Biochemist: The target is an HTH marR-type domain-containing protein from Nocardia.

Target sequence: MSTIVGGFATLHGALRAAERSWLRHLDAALCARQLSADQWAMLSKLSDQVGVTMSELAARAQLPPSSATRHADALAERGLIFRIAAEDDRRRILIGLTKRGTELVESVRCEESRAEEELRKRIGARSHAELLRLLEMVTDVPVAD

Starting binder: QSYKKFFKFFKELLDESDFLDSPGLDIYLPESFFKRIDNFSEEKLEEEAEKEVKKIIKKKKKK

Structural biologist: Every structure and every change in binding discussed here is predicted rather than measured.

Biochemist: The first trial is F7→M, in the binder's first helix. What happens?

Structural biologist: F7 lies against the target's V50, G51, F82, I84, L94, I95 and G96. The edit ranks higher and becomes the baseline. Methionine keeps these contacts except V50 and G96, so a slimmer side chain may fit this hydrophobic patch more comfortably than a ring.

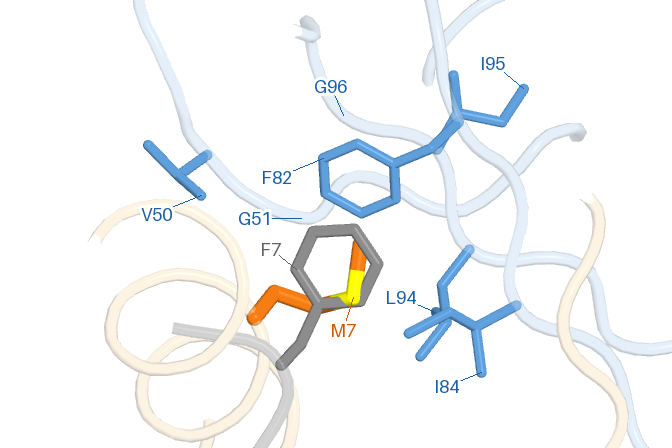
F7→M beside target F82, I84 and L94, with the old side chain gray, the new one orange and target residues blue. These views use one predicted model apiece and draw its polar contacts as dashes; the description keeps to bonds found in a majority of the models.

Biochemist: What about D15→E, D21→K, P23→L's neighbour in charge, P23→K, and L29→T?

Structural biologist: Helix residue D15 hydrogen-bonds to target K99, loop residues D21 and P23 meet target T98 and E77, and strand residue L29 pairs with target A85 and E87. Computed binding falls sharply, so the baseline stays. No reliable pose emerges, and no single edit can be blamed.

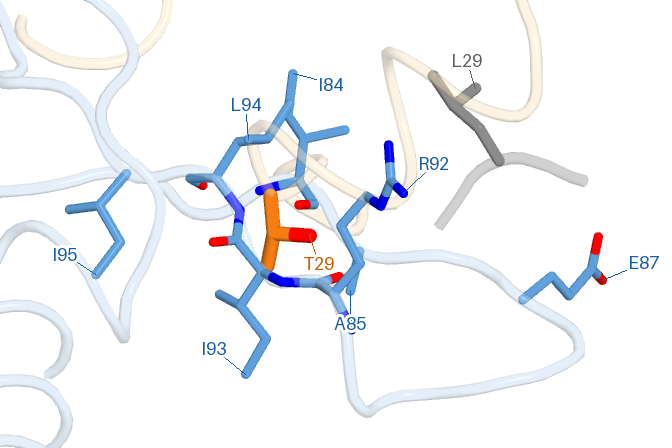
L29→T, overlaid on the earlier pose, near target I84, A85 and E87.

Biochemist: And D15→R, D26→P, P30→G and E31→L?

Structural biologist: D15 holds target K99, strand residue D26 forms a salt bridge with target R83, and P30 and E31 graze the target around E87 and D88. This set ranks far lower and is dropped. There is no dependable pose, though proline could plausibly distort the strand.

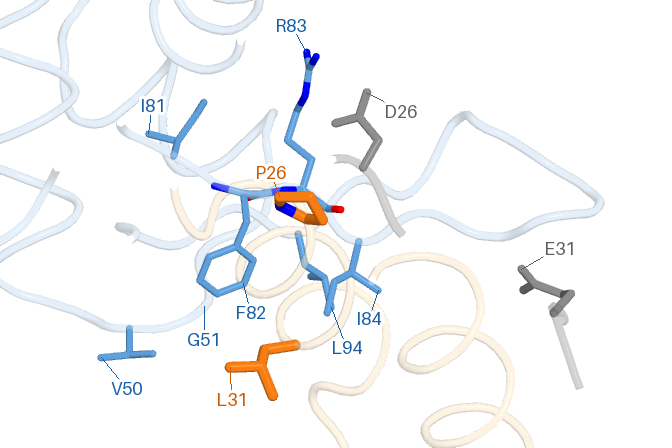
E31→L and D26→P, overlaid on the earlier pose, with target F82, R83 and I84.

Biochemist: What does E31→N do alone?

Structural biologist: E31, in the second helix, only brushes the target's A86, D88 and D89 here. The edit is predicted to be neutral and isn't kept. Asparagine settles against target D88, apparently to little effect.

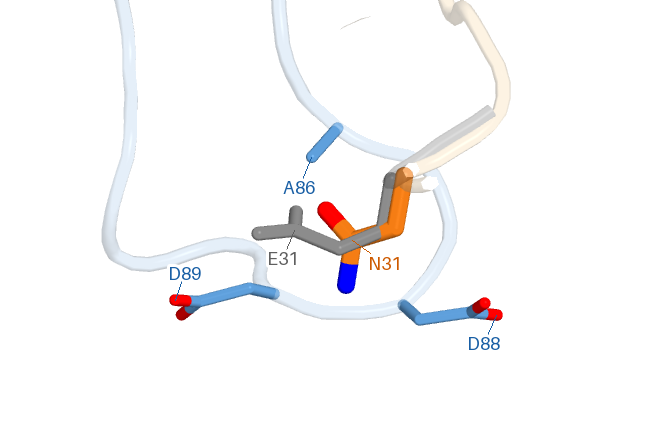
E31→N near target A86, D88 and D89.

Biochemist: How about I27→S, in the strand?

Structural biologist: I27 makes backbone hydrogen bonds with target R83 and A85, and its side chain rests on target I84. The variant underperforms in silico, so isoleucine stays. Serine keeps the backbone bonds but loses the I84 contact, and some contacts shift elsewhere. A small polar residue probably supports this strand less well than a hydrophobic, beta-branched one.

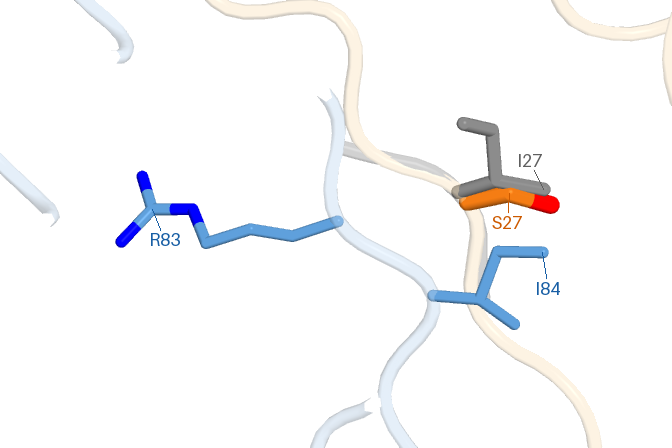
I27→S beside target R83 and I84.

Biochemist: And P23→L, in the loop before the strand?

Structural biologist: P23 sits against target E77. Computed binding goes up, making this the baseline. Leucine lies against target R78, while binder S22 hydrogen-bonds to the backbone of target G79 and replaces binder D21 against target T98. Removing the rigid proline may let the loop settle more favorably.

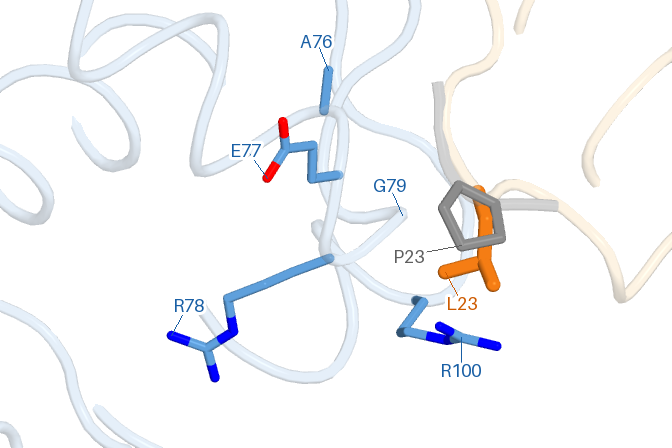
P23→L near target E77, R78 and G79.

Biochemist: What comes of K4→Y, F6→L, L20→F and P30→K?

Structural biologist: K4 lightly touches target V50, G51 and E56, F6 grazes target I84, and P30 grazes target E87. In the loop, L20's backbone hydrogen-bonds to target R100. The variant is far less likely to bind, by the model, and is discarded. Y4 reaches target V50, but L6 and F20 have no lasting contact, and S22 loses its hold. A disturbed loop may contribute, though no edit is isolated.

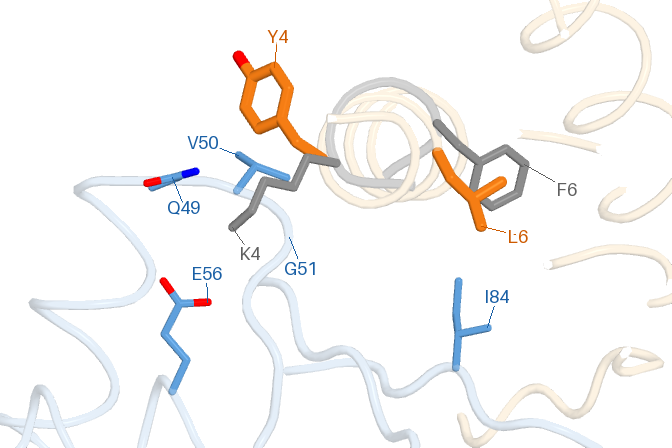
K4→Y and F6→L with target V50, G51, E56 and I84.

Biochemist: What does E31→N do on this baseline?

Structural biologist: E31 now forms a salt bridge with target R92 but sits near the negative target D89. The ranking hardly moves, and glutamate stays. Asparagine makes only glancing contacts, so losing an attraction and a repulsion together may even out.

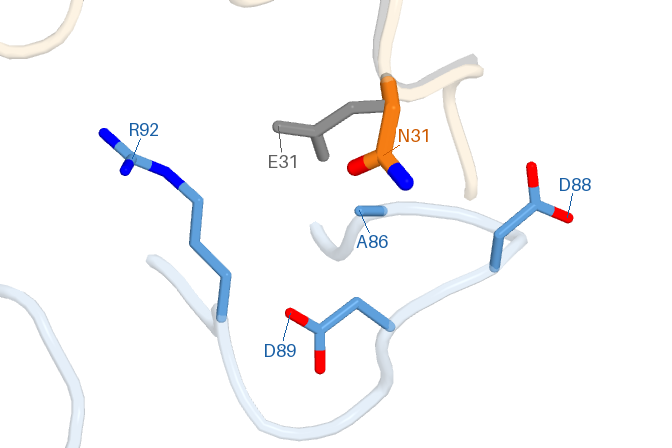
E31→N near target D88, D89 and R92.

Biochemist: Next, Y3→I, S22→R, I27→V and E31→D?

Structural biologist: Y3, in the first helix, touches target L94, S22 holds target G79 and T98, I27 rests on target I84, and E31 pairs with target R92. The combination is predicted to be strongly deleterious and is set aside. I3, V27 and D31 keep those partners, but R22 loses serine's hydrogen bond and L23 leaves target R78. Bulky arginine may unsettle the loop, though the other edits could matter too.

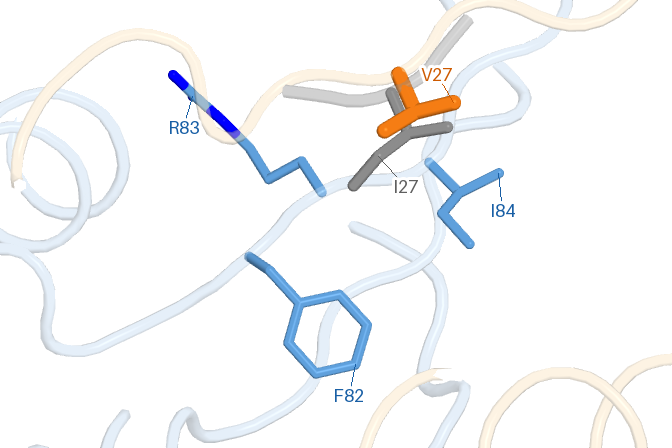
I27→V beside target F82, R83 and I84.

Biochemist: And M7→V, D26→T, I27→V and F40→Y?

Structural biologist: M7 occupies the hydrophobic patch, D26 has its salt bridge to target R83, I27 touches target I84, and F40, in a later loop, makes no stable contact. This set outperforms the baseline in silico and replaces it. V7 meets target V50, G51, F82 and L94, and T26 lies along target R83 and hydrogen-bonds to it. V27 keeps its backbone bonds without the I84 contact, and Y40 stays off the interface. Threonine and valine both favor strands, which may help, but the credit can't be divided.

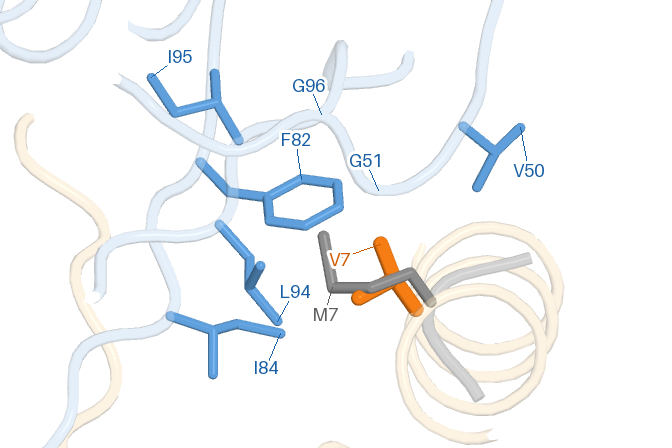
M7→V among target V50, G51, F82 and L94.

Biochemist: What about L25→V, just before the strand?

Structural biologist: L25 leans on target F82 and pairs with the backbone of target R83. The edit ranks lower, so leucine remains. Valine preserves those interactions, but S22 leaves target T98 and L23 leaves target R78. Branching close to the backbone may shift the loop.

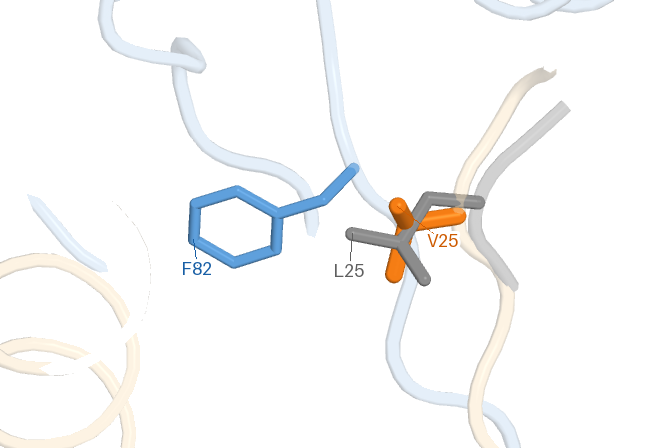
L25→V beside target F82.

Biochemist: How do L14→K, L20→M, L23→K and Y28→N fare?

Structural biologist: L14, in the first helix, skims target F82, and L20 skims target R100. L23 contacts target R78, and strand residue Y28 lies against target A85 and R90. Computed binding drops steeply, and nothing is carried forward. With no trustworthy pose, contacts can't explain the loss.

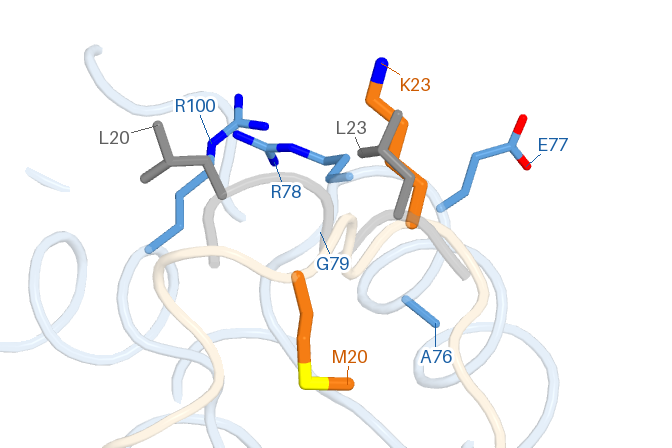
L23→K and L20→M, overlaid on the earlier pose, near target E77, R78 and R100.

Biochemist: And K4→M, S22→G, L23→K and Y28→N?

Structural biologist: K4 now hydrogen-bonds to target G51 and forms a salt bridge with target E56. S22 holds target G79 and T98, and L23 and Y28 sit as just described. The variant ranks about level, leaving the baseline unchanged. M4, K23 and N28 find target Q49, E77 and E87 respectively, while G22 makes only faint contact. Since L23→K and Y28→N are tolerated here, the previous loss may involve L14→K or L20→M, although compensation is possible.

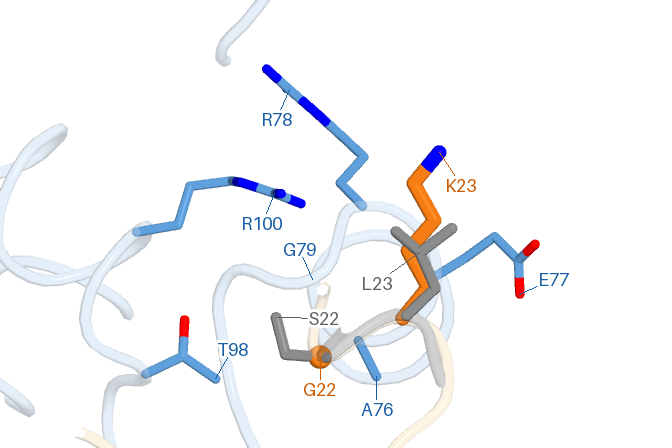
L23→K and S22→G near target E77, R78, G79 and T98.

Biochemist: What about S22→R, L25→A, T26→A and E31→N?

Structural biologist: The old residues engage target G79, F82, R83 and R92 respectively. This variant underperforms badly in silico and is dropped. R22 sits near the similarly positive target R100, A25 loses steady contact, A26 touches target R83 without a hydrogen bond, and N31 loses the salt bridge. Charge repulsion and a looser entry into the strand could both contribute.

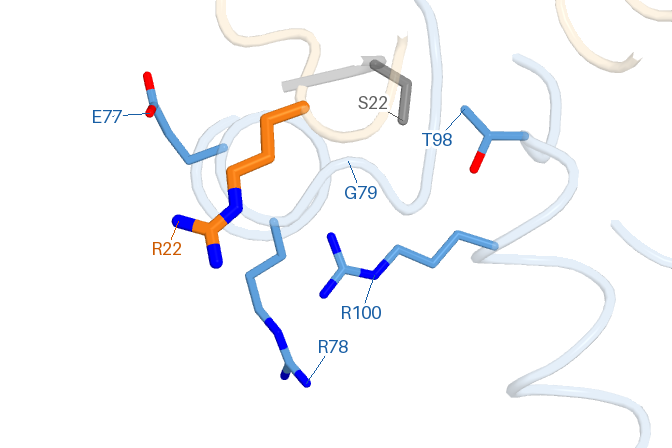
S22→R near target G79, T98 and R100.

Biochemist: And L29→F?

Structural biologist: L29 pairs through its backbone with target A85 and E87. The edit is predicted to be deleterious, so leucine stays. Phenylalanine keeps the pairing and adds contact with target I84, while binder K8 reaches target V50. The contacts don't explain the decline.

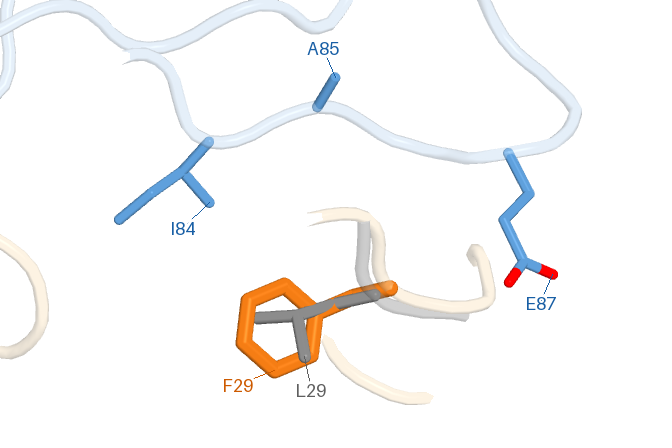
L29→F beside target I84, A85 and E87.

Biochemist: What does F19→D do?

Structural biologist: F19 is a loop residue with no persistent target contact. Computed binding is essentially unchanged, and the edit isn't adopted. Aspartate also stays clear of the target, which probably explains the tolerance.

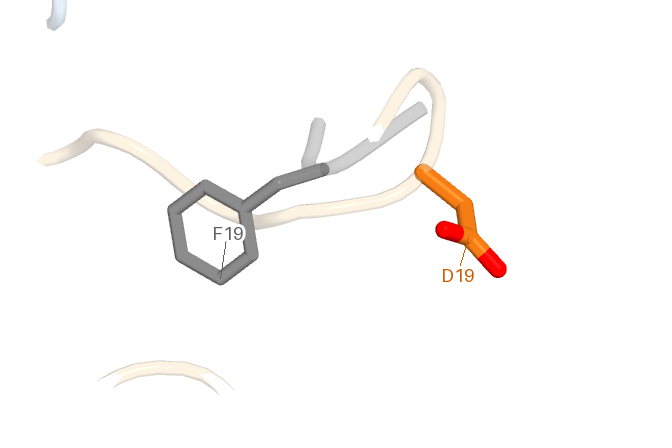
F19→D, with no target residue close enough to be drawn.

Biochemist: How about S22→T?

Structural biologist: S22 hydrogen-bonds to the backbone of target G79 and touches target T98. The variant is about as likely to bind, by the model, so serine stays. Threonine retains these interactions, presumably because it also offers a hydroxyl on a short side chain.

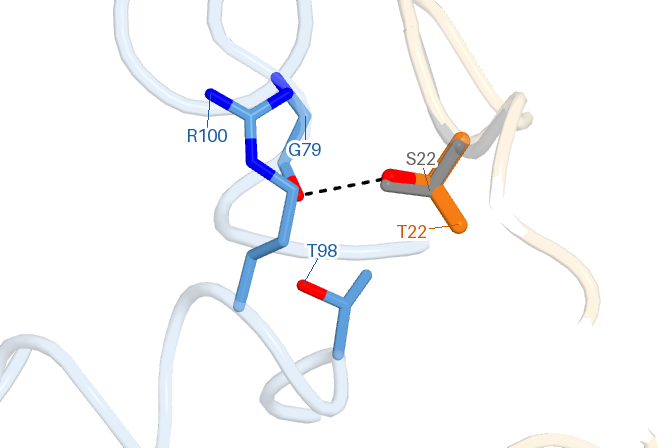
S22→T near target G79, T98 and R100.

Biochemist: And E31→N on the present baseline?

Structural biologist: E31 again pairs with target R92 while lying near target D89. The prediction is neutral, and the baseline stands. Asparagine only brushes the target, suggesting that the salt bridge brings little net benefit in these acidic surroundings.

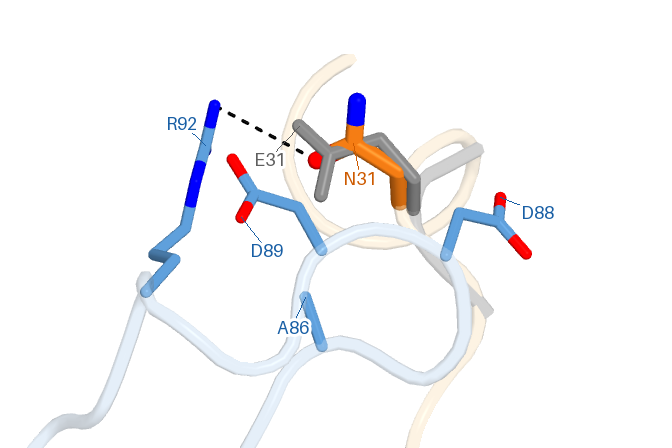
E31→N with target A86, D88, D89 and R92.

Biochemist: Which design comes out best overall?

Structural biologist: The one carrying F7→V, P23→L, D26→T, I27→V and F40→Y. It ranks far higher than the start, and its interface is predicted with confidence.

Final binder: QSYKKFVKFFKELLDESDFLDSLGLTVYLPESFFKRIDNYSEEKLEEEAEKEVKKIIKKKKKK

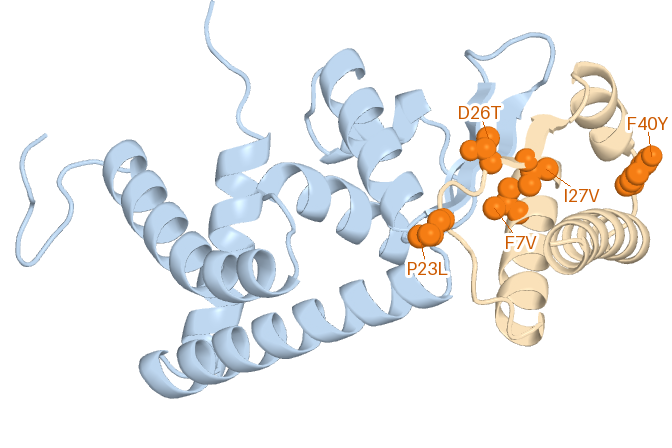
The final complex, with the target pale blue, the binder pale orange and side chains that differ from the start as orange spheres.

Biochemist: So what does this target want from a binder?

Structural biologist: The predictions favor backbone pairing between binder positions 25, 27 and 29 and the target's R83, A85 and E87, with a helix covering the hydrophobic patch around target F82, I84 and L94. In that helix, Y3, F6, V7 and F10 supply nonpolar contact, and position 7 appears to suit an aliphatic side chain. Around the edges, binder K4, K11 and D15 make polar contacts with target E56, T102 and K99 respectively. F34, from the second helix, adds contact with target I84, A85 and A86.

Along the paired segment, the predictions favor leucine at 25 and 29 and isoleucine or valine at 27, with threonine at 26 fitting against target R83. In the loop, they favor serine or threonine at 22 and leucine over proline at 23. Position 19 tolerates aspartate, and 31 tolerates asparagine.

They argue against serine at 27, valine at 25 and phenylalanine at 29, even though the last adds contact. Arginine at 22, proline at 26 and substitutions at 14, 15 or 20 are also suspect, but that evidence comes only from combined edits.